Designing a minibinder for a flavodoxin-like protein

The target is a flavodoxin-like domain-containing protein from Lactobacillaceae: MLMHFIKKEIWLMAAKTLIIYYSWSGTTKRAAQALANQVDADVVELTVAPQTFSSDMFATSDVAKTQLRTGDLPTLTSALPDFDQYTTILVGGPVWSSMVATPVRSLLTKLAMYTGTVAPFYTDAGTAGDYEQDFAGLIPQVTVKSGLEVNGQSADQLTAWIQTVMG

The starting minibinder has 78 residues: QNFFWVEDPQEVISQFRAKMKKYLKEKDKKDLKKLKEFFEDFMKVVKENPDSYTDDELKKIDDLDKEYKKFMKEVKKQ

A model of the two together, with the target as the first chain:
């Protein structure tokens, strides 16, 4: 009864969307911009220290594999908003080795107790692997909706996905 | 599993082209070994997941495979 009232008041709050993403080579950034054209959202790019990753895929693979093996995830240098002001957070990143990229993993450690809805959007070079399973497993206490594998979707397809996430 | 840390197939193609060009100039054998491993992994994913690519992307990947074969023939001459 009291918990029922609290849920109802949360549902009456103004919807507010955050699009937050990491982009290694720019493709995820373009996807985030395309999503931002379909929904009124704040947009935040995740950044890491400039020397963390190079533009070379072999070197980036080596660094990311070490980060995963040791658990020493990259420190985010971005100013992060207060997540509790958002009812929906769309989290973007590349698929690295079939899994969530390490800068996005760093973000997810900060969303562990988020009470709103999260959904991933992700970019890849041919296979998503276990990305959505890995993503949801990193924030097991959070409501995670079905994600979007980015593949040149039309505006209508992006809008349809966003509406599914928002309910 | 070393592949697909990049964000799309066109970026992968660009990276392989740059790596082949760099190797022909610098001849670093550690780079050659990595290049071969990454390329073979990428082509395996393409062969196993053809529906993940547009016809245009498959054409570009086929062109890249031809470039790679010429590259490997040149490497073996040296």

The site on the target includes a polar loop and helix start from Ser23 to Thr28, an exposed Met57 and Phe58, and neighboring stretches around Trp96 and Ala125. The binder meets it with an N-terminal loop, two helices and the loop that follows them. All structures and outcomes here come from computation, with no assay behind them. Each variant is compared with the baseline, the best design so far, and mutations always refer to the binder.

1. With Asn2→Leu, Glu7→Thr and Asp8→Val, predicted affinity comes out behind the baseline. The binder's Glu7 hydrogen-bonds to the target's Ser23, Ser25 and Thr28 and to the backbone from Trp24 to Thr28. Of these bonds, the shorter threonine keeps only the one to Ser25. Val8 gives up a hydrogen bond to the target's Thr27, and Leu2 is as peripheral as Asn2. The depleted polar network is a likely cause, though the three mutations cannot be separated.

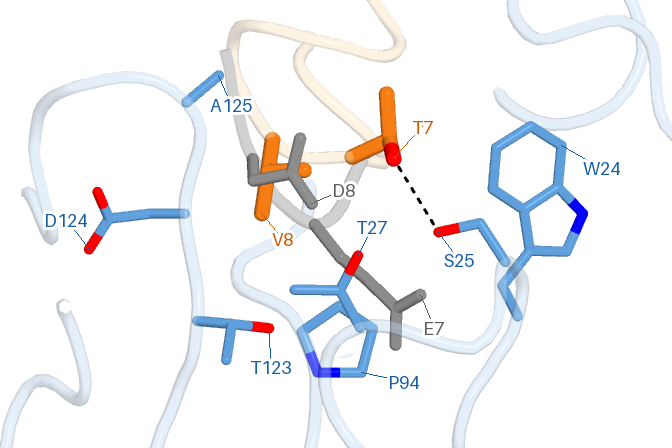
Glu7→Thr and Asp8→Val near target Trp24, Ser25, Thr27 and Asp124, with old side chains gray, new ones orange and target residues blue. Dashes in these pictures mark polar contacts in a single prediction; some don't hold up in repeat predictions, and the text doesn't count them.

2. The Gln1→Asn, Glu7→Asn, Phe38→Tyr form is predicted to perform worse than the baseline. Asn7 hydrogen-bonds to the target's Thr27, Thr28 and Thr123 but misses the serines and the loop backbone, which suggests polarity alone is not enough. Tyr38, in the second helix, stays against target Phe58 but leaves Ser61, while Asn1 only grazes Lys65.

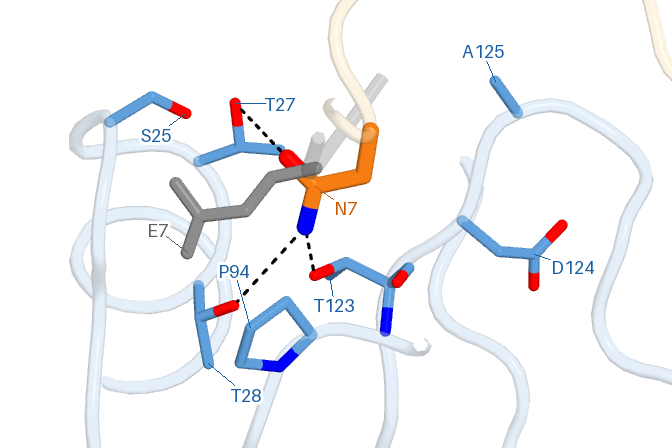
Glu7→Asn beside target Ser25, Thr27, Thr28 and Thr123.

3. Carrying Phe16→Leu, the modelled complex appears far more stable. Both side chains rest on the target's Met57 from the first helix, so the local contact does not explain the gain. The smaller leucine may let the binder settle differently: its Phe3 now meets target Ser97, Trp5 meets Thr60, and Val6 makes a backbone hydrogen bond to Trp96. This becomes the baseline.

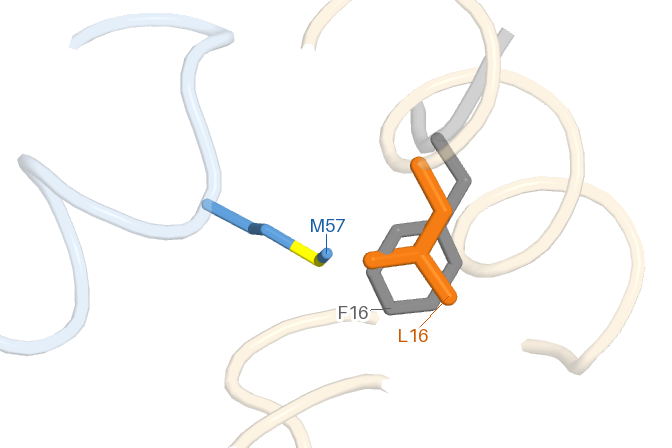
Phe16→Leu beside target Met57.

4. Together, Glu11→His, Val12→Trp and Phe38→Met sharply weaken predicted binding. In the baseline, Glu11 hydrogen-bonds to the target's Ser25, Val12 brushes Met57 and Ala125, and Phe38 lies against Met57 and Phe58. The variant has no reliable bound arrangement, so its contacts cannot be read. Crowding by tryptophan is one untested possibility.

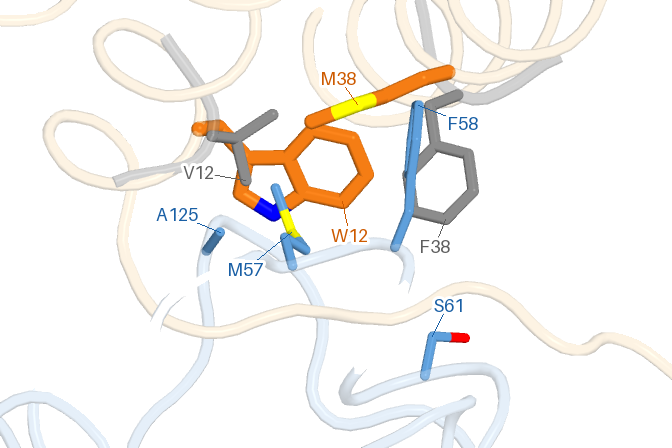
Phe38→Met and Val12→Trp near target Met57, Phe58, Ser61 and Ala125.

5. With Asp8→Thr, the modelled complex seems about as tightly bound. Threonine still touches the target's Thr27 but drops the aspartate's hydrogen bond to it, so that bond looks dispensable. The baseline keeps Asp8.

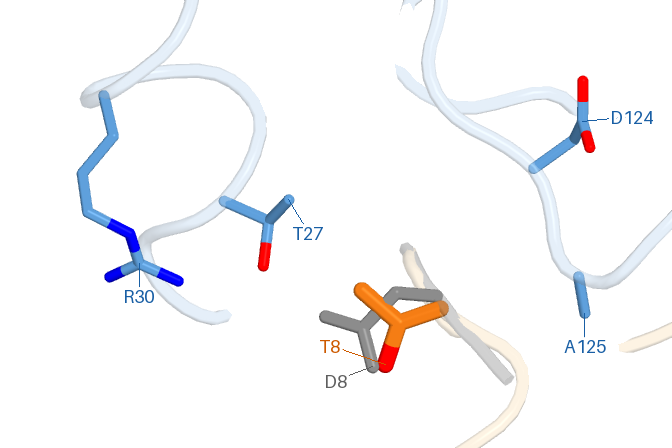
Asp8→Thr near target Thr27, Arg30 and Asp124.

6. The predicted affinity of the Phe3→Asn, Trp5→Thr, Val6→Ala variant comes out ahead. Phe3 lay against the target's Ser97 and Thr127, whereas Asn3 hydrogen-bonds to Lys65 and, through its backbone, to Ser61. Thr5 covers less than tryptophan but still contacts Thr60, Ser61 and Trp96. It also makes a backbone hydrogen bond to Trp96, as Val6 did, while Ala6 only skims the surface. Further along, the binder's Leu16 shifts from target Met57 to Phe58, and Val12 settles on Met57. Smaller, more polar residues may seat this loop better, although no single mutation can take the credit. All three join the baseline.

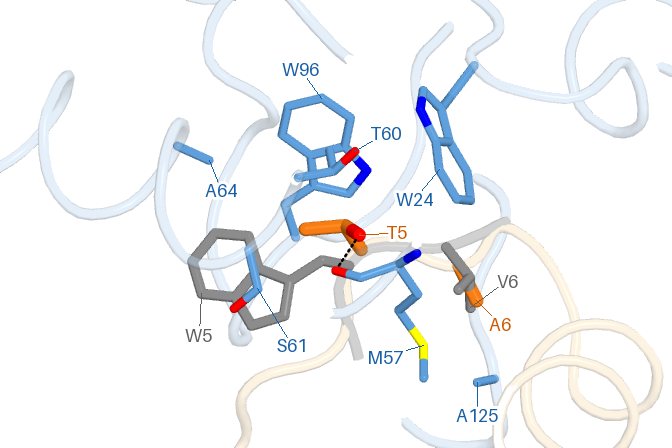
Trp5→Thr and Val6→Ala near target Trp24, Met57, Thr60, Ser61 and Trp96.

7. Tried on this new baseline, Asp8→Thr is predicted to perform on a par with it. Position 8 again keeps its contact with the target's Thr27 and loses the hydrogen bond, though this time the binder's Glu11 supplies one. Asp8 stays.

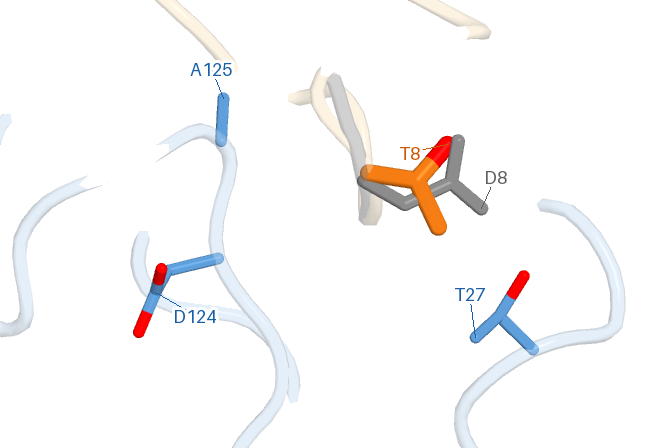
Asp8→Thr near target Thr27, Asp124 and Ala125.

8. Carrying Phe4→Leu, Glu7→Gly and Leu16→His, the modelled complex appears far less stable. No dependable placement emerges for the binder. Glycine has no side chain to offer the target's polar loop, and the other mutations alter residues that lay against its Met57 and Phe58, respectively. Any or all could contribute.

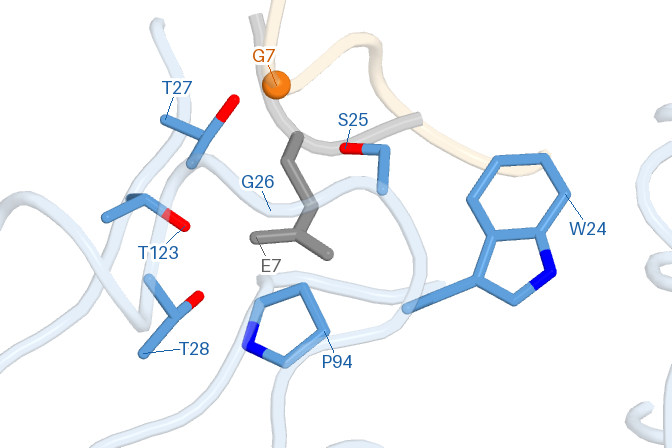
Glu7→Gly beside target Trp24 through Thr28.

9. Lys60→Asp leaves predicted binding about as it is. This position is in the binder's third helix, and neither side chain makes lasting contact with the target, which probably explains why reversing the charge matters so little. The mutation is not kept.

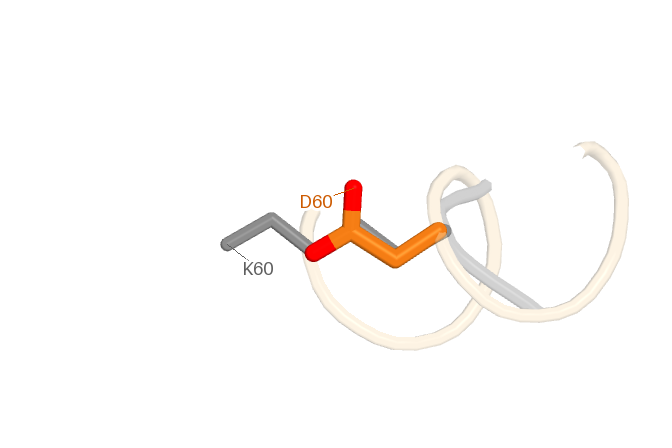
Lys60→Asp, with no target residue close enough to draw.

10. With Glu11→Asp, the modelled complex seems just as tightly bound. The shorter acid, early in the first helix, preserves the hydrogen bond to the target's Ser25 but no longer lies against Trp24. That extra reach seems unnecessary, and the baseline is unchanged.

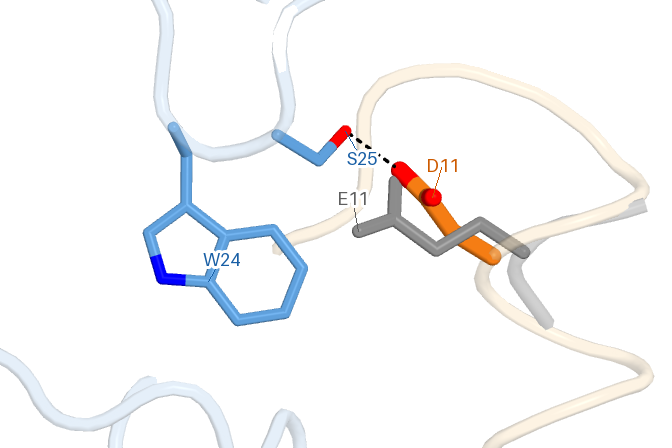
Glu11→Asp beside target Trp24 and Ser25.

11. The predicted affinity of the Glu7→Phe variant falls far behind. The ring contacts the target's Trp24 and Met57, but every hydrogen bond to the Ser23 to Thr28 stretch disappears. The binder's Thr5 also loses its backbone bond to Trp96. As a lone mutation, this shows directly that position 7 matters. A pocket lined with hydroxyls and backbone amides suits a carboxylate, and nonpolar packing apparently cannot compensate.

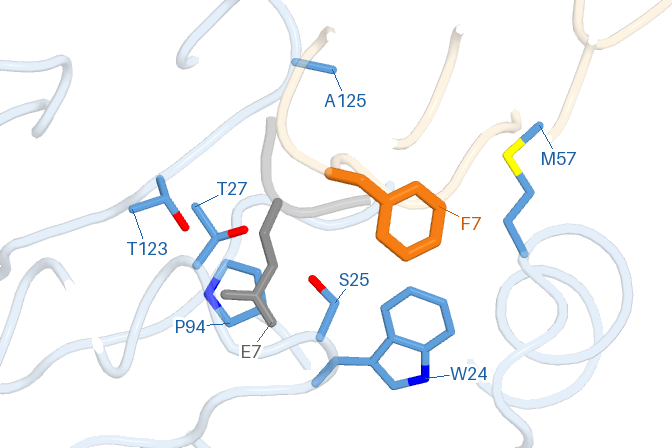
Glu7→Phe near target Trp24, Ser25, Thr27 and Met57.

12. The Glu7→Gln, Lys34→Arg, Phe38→Leu form is predicted to perform worse than the baseline. Glutamine has glutamate's length without its charge. It keeps hydrogen bonds to the target's Ser25, Thr28 and Trp24 backbone, but loses Ser23 and the other backbone partners in that stretch. Arg34 preserves the salt bridge to Asp62 and adds contact with Phe58, yet sits near the like-charged Lys65. Leu38 holds Met57 and Phe58 but not Ser61. The cost may be shared.

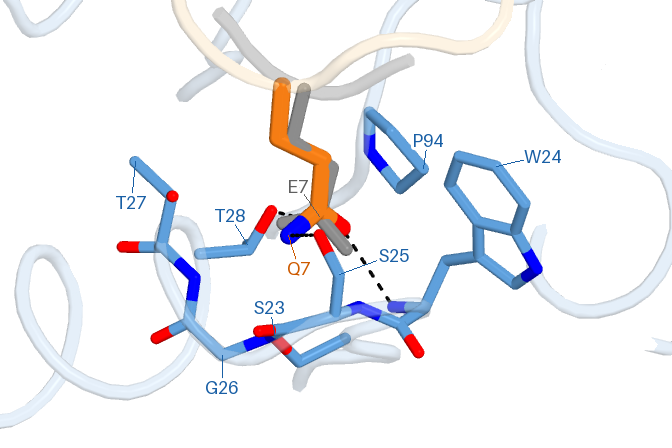
Glu7→Gln beside target Ser23 through Thr28.

13. Carrying Asn2→Ser, Glu11→Ala and Tyr53→Leu, the modelled complex appears less stable. Ser2 still hydrogen-bonds to the target's Ser98, now through its backbone, while Ala11 loses Trp24 and Ser25. Tyr53, in the loop after the second helix, lay against target Ala125 and Gly126 and hydrogen-bonded to the Ala125 backbone. Leucine does neither, making it a plausible but unproven source of the drop.

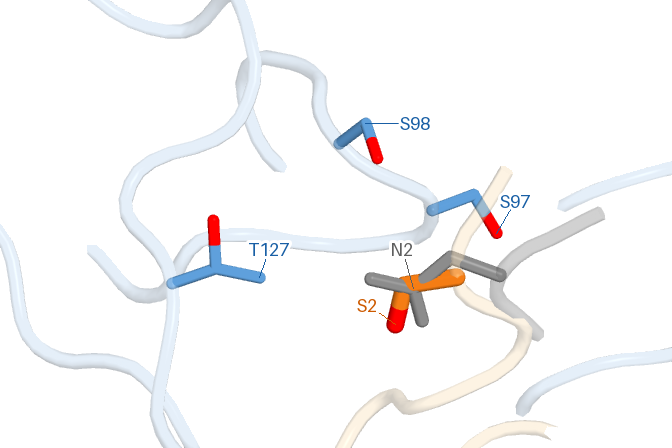
Asn2→Ser near target Ser97, Ser98 and Thr127.

14. Glu11→Leu makes little difference to predicted binding. Leucine keeps the contact with the target's Trp24 and gives up the Ser25 hydrogen bond, the reverse of aspartate's trade. The salt bridge from binder Lys19 to target Asp56 also goes, with no evident cost. Glu11 remains in the baseline.

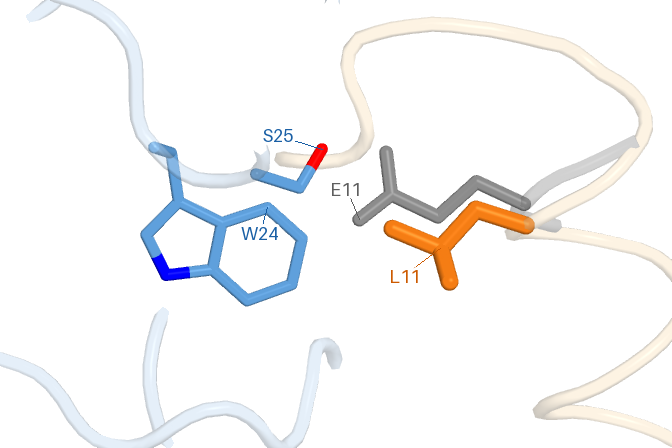
Glu11→Leu beside target Trp24 and Ser25.

15. With Leu35→Met, the modelled complex seems as tightly bound as before. From the second helix, either hydrophobic side chain only brushes the target's Phe58, so the swap changes little and is not carried forward.

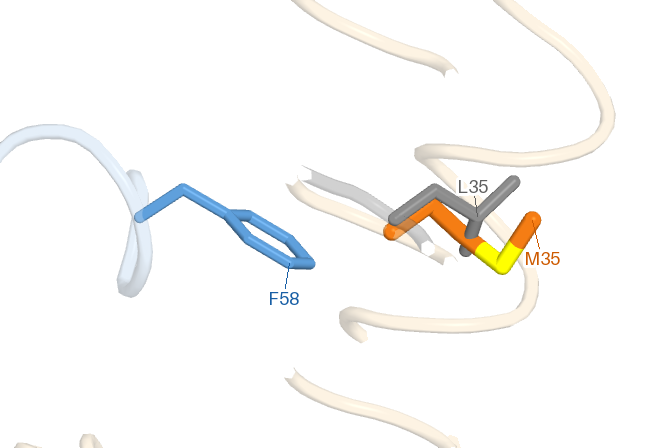
Leu35→Met near target Phe58.

16. With Phe4→Tyr, Glu7→Ala and Val12→Ile, predicted affinity comes out behind. Ala7 keeps the backbone hydrogen bond to the target's Asp124 but makes none to the polar loop. Tyr4 and Ile12 both move from target Met57 to Ala125, and Tyr4 gains a backbone bond with Ser97. Losing the carboxylate and uncovering part of Met57 could both contribute.

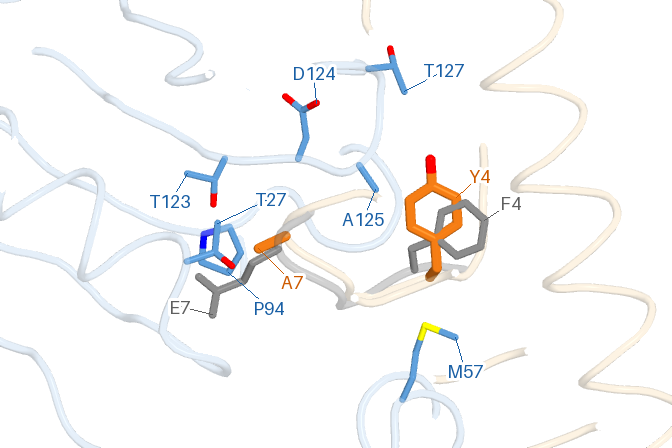
Glu7→Ala and Phe4→Tyr near target Thr27, Met57, Pro94, Asp124 and Ala125.

The best design is variant 6, which combines Phe16→Leu with Phe3→Asn, Trp5→Thr and Val6→Ala. It is predicted to bind far better than the start, with a confidently modelled interface: QNNFTAEDPQEVISQLRAKMKKYLKEKDKKDLKKLKEFFEDFMKVVKENPDSYTDDELKKIDDLDKEYKKFMKEVKKQ

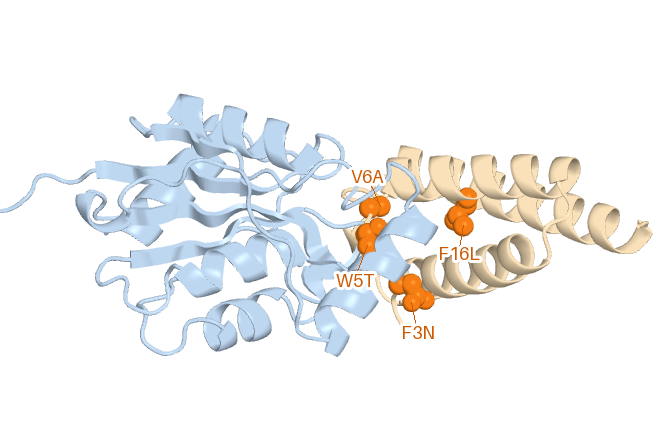
The final complex, with the target pale blue, the binder pale orange and side chains that differ from the start as orange spheres.

What does this target want? The predictions most consistently favor glutamate at binder position 7, reaching into the target's Ser23 to Thr28 pocket. Every variant that replaces it fares worse, though only phenylalanine is tested alone. They also favor hydrophobic cover for the target's Met57 and Phe58, supplied by the binder's Phe4, Val12, Leu16 and Phe38, with leucine much preferred to phenylalanine at 16. The smaller Asn3, Thr5 and Ala6 are favored as a set, with polar contacts to target Ser61, Lys65 and Trp96.

The binder's Tyr53 against target Ala125 and its Lys34 salt bridge to Asp62 are reasonable to retain, though neither is tested alone. Binder positions 8, 11, 35 and 60 tolerate the single swaps tried. The predictions argue against removing the carboxylate at position 7 and, less certainly, against disturbing several residues around the target's Met57 and Phe58 at once.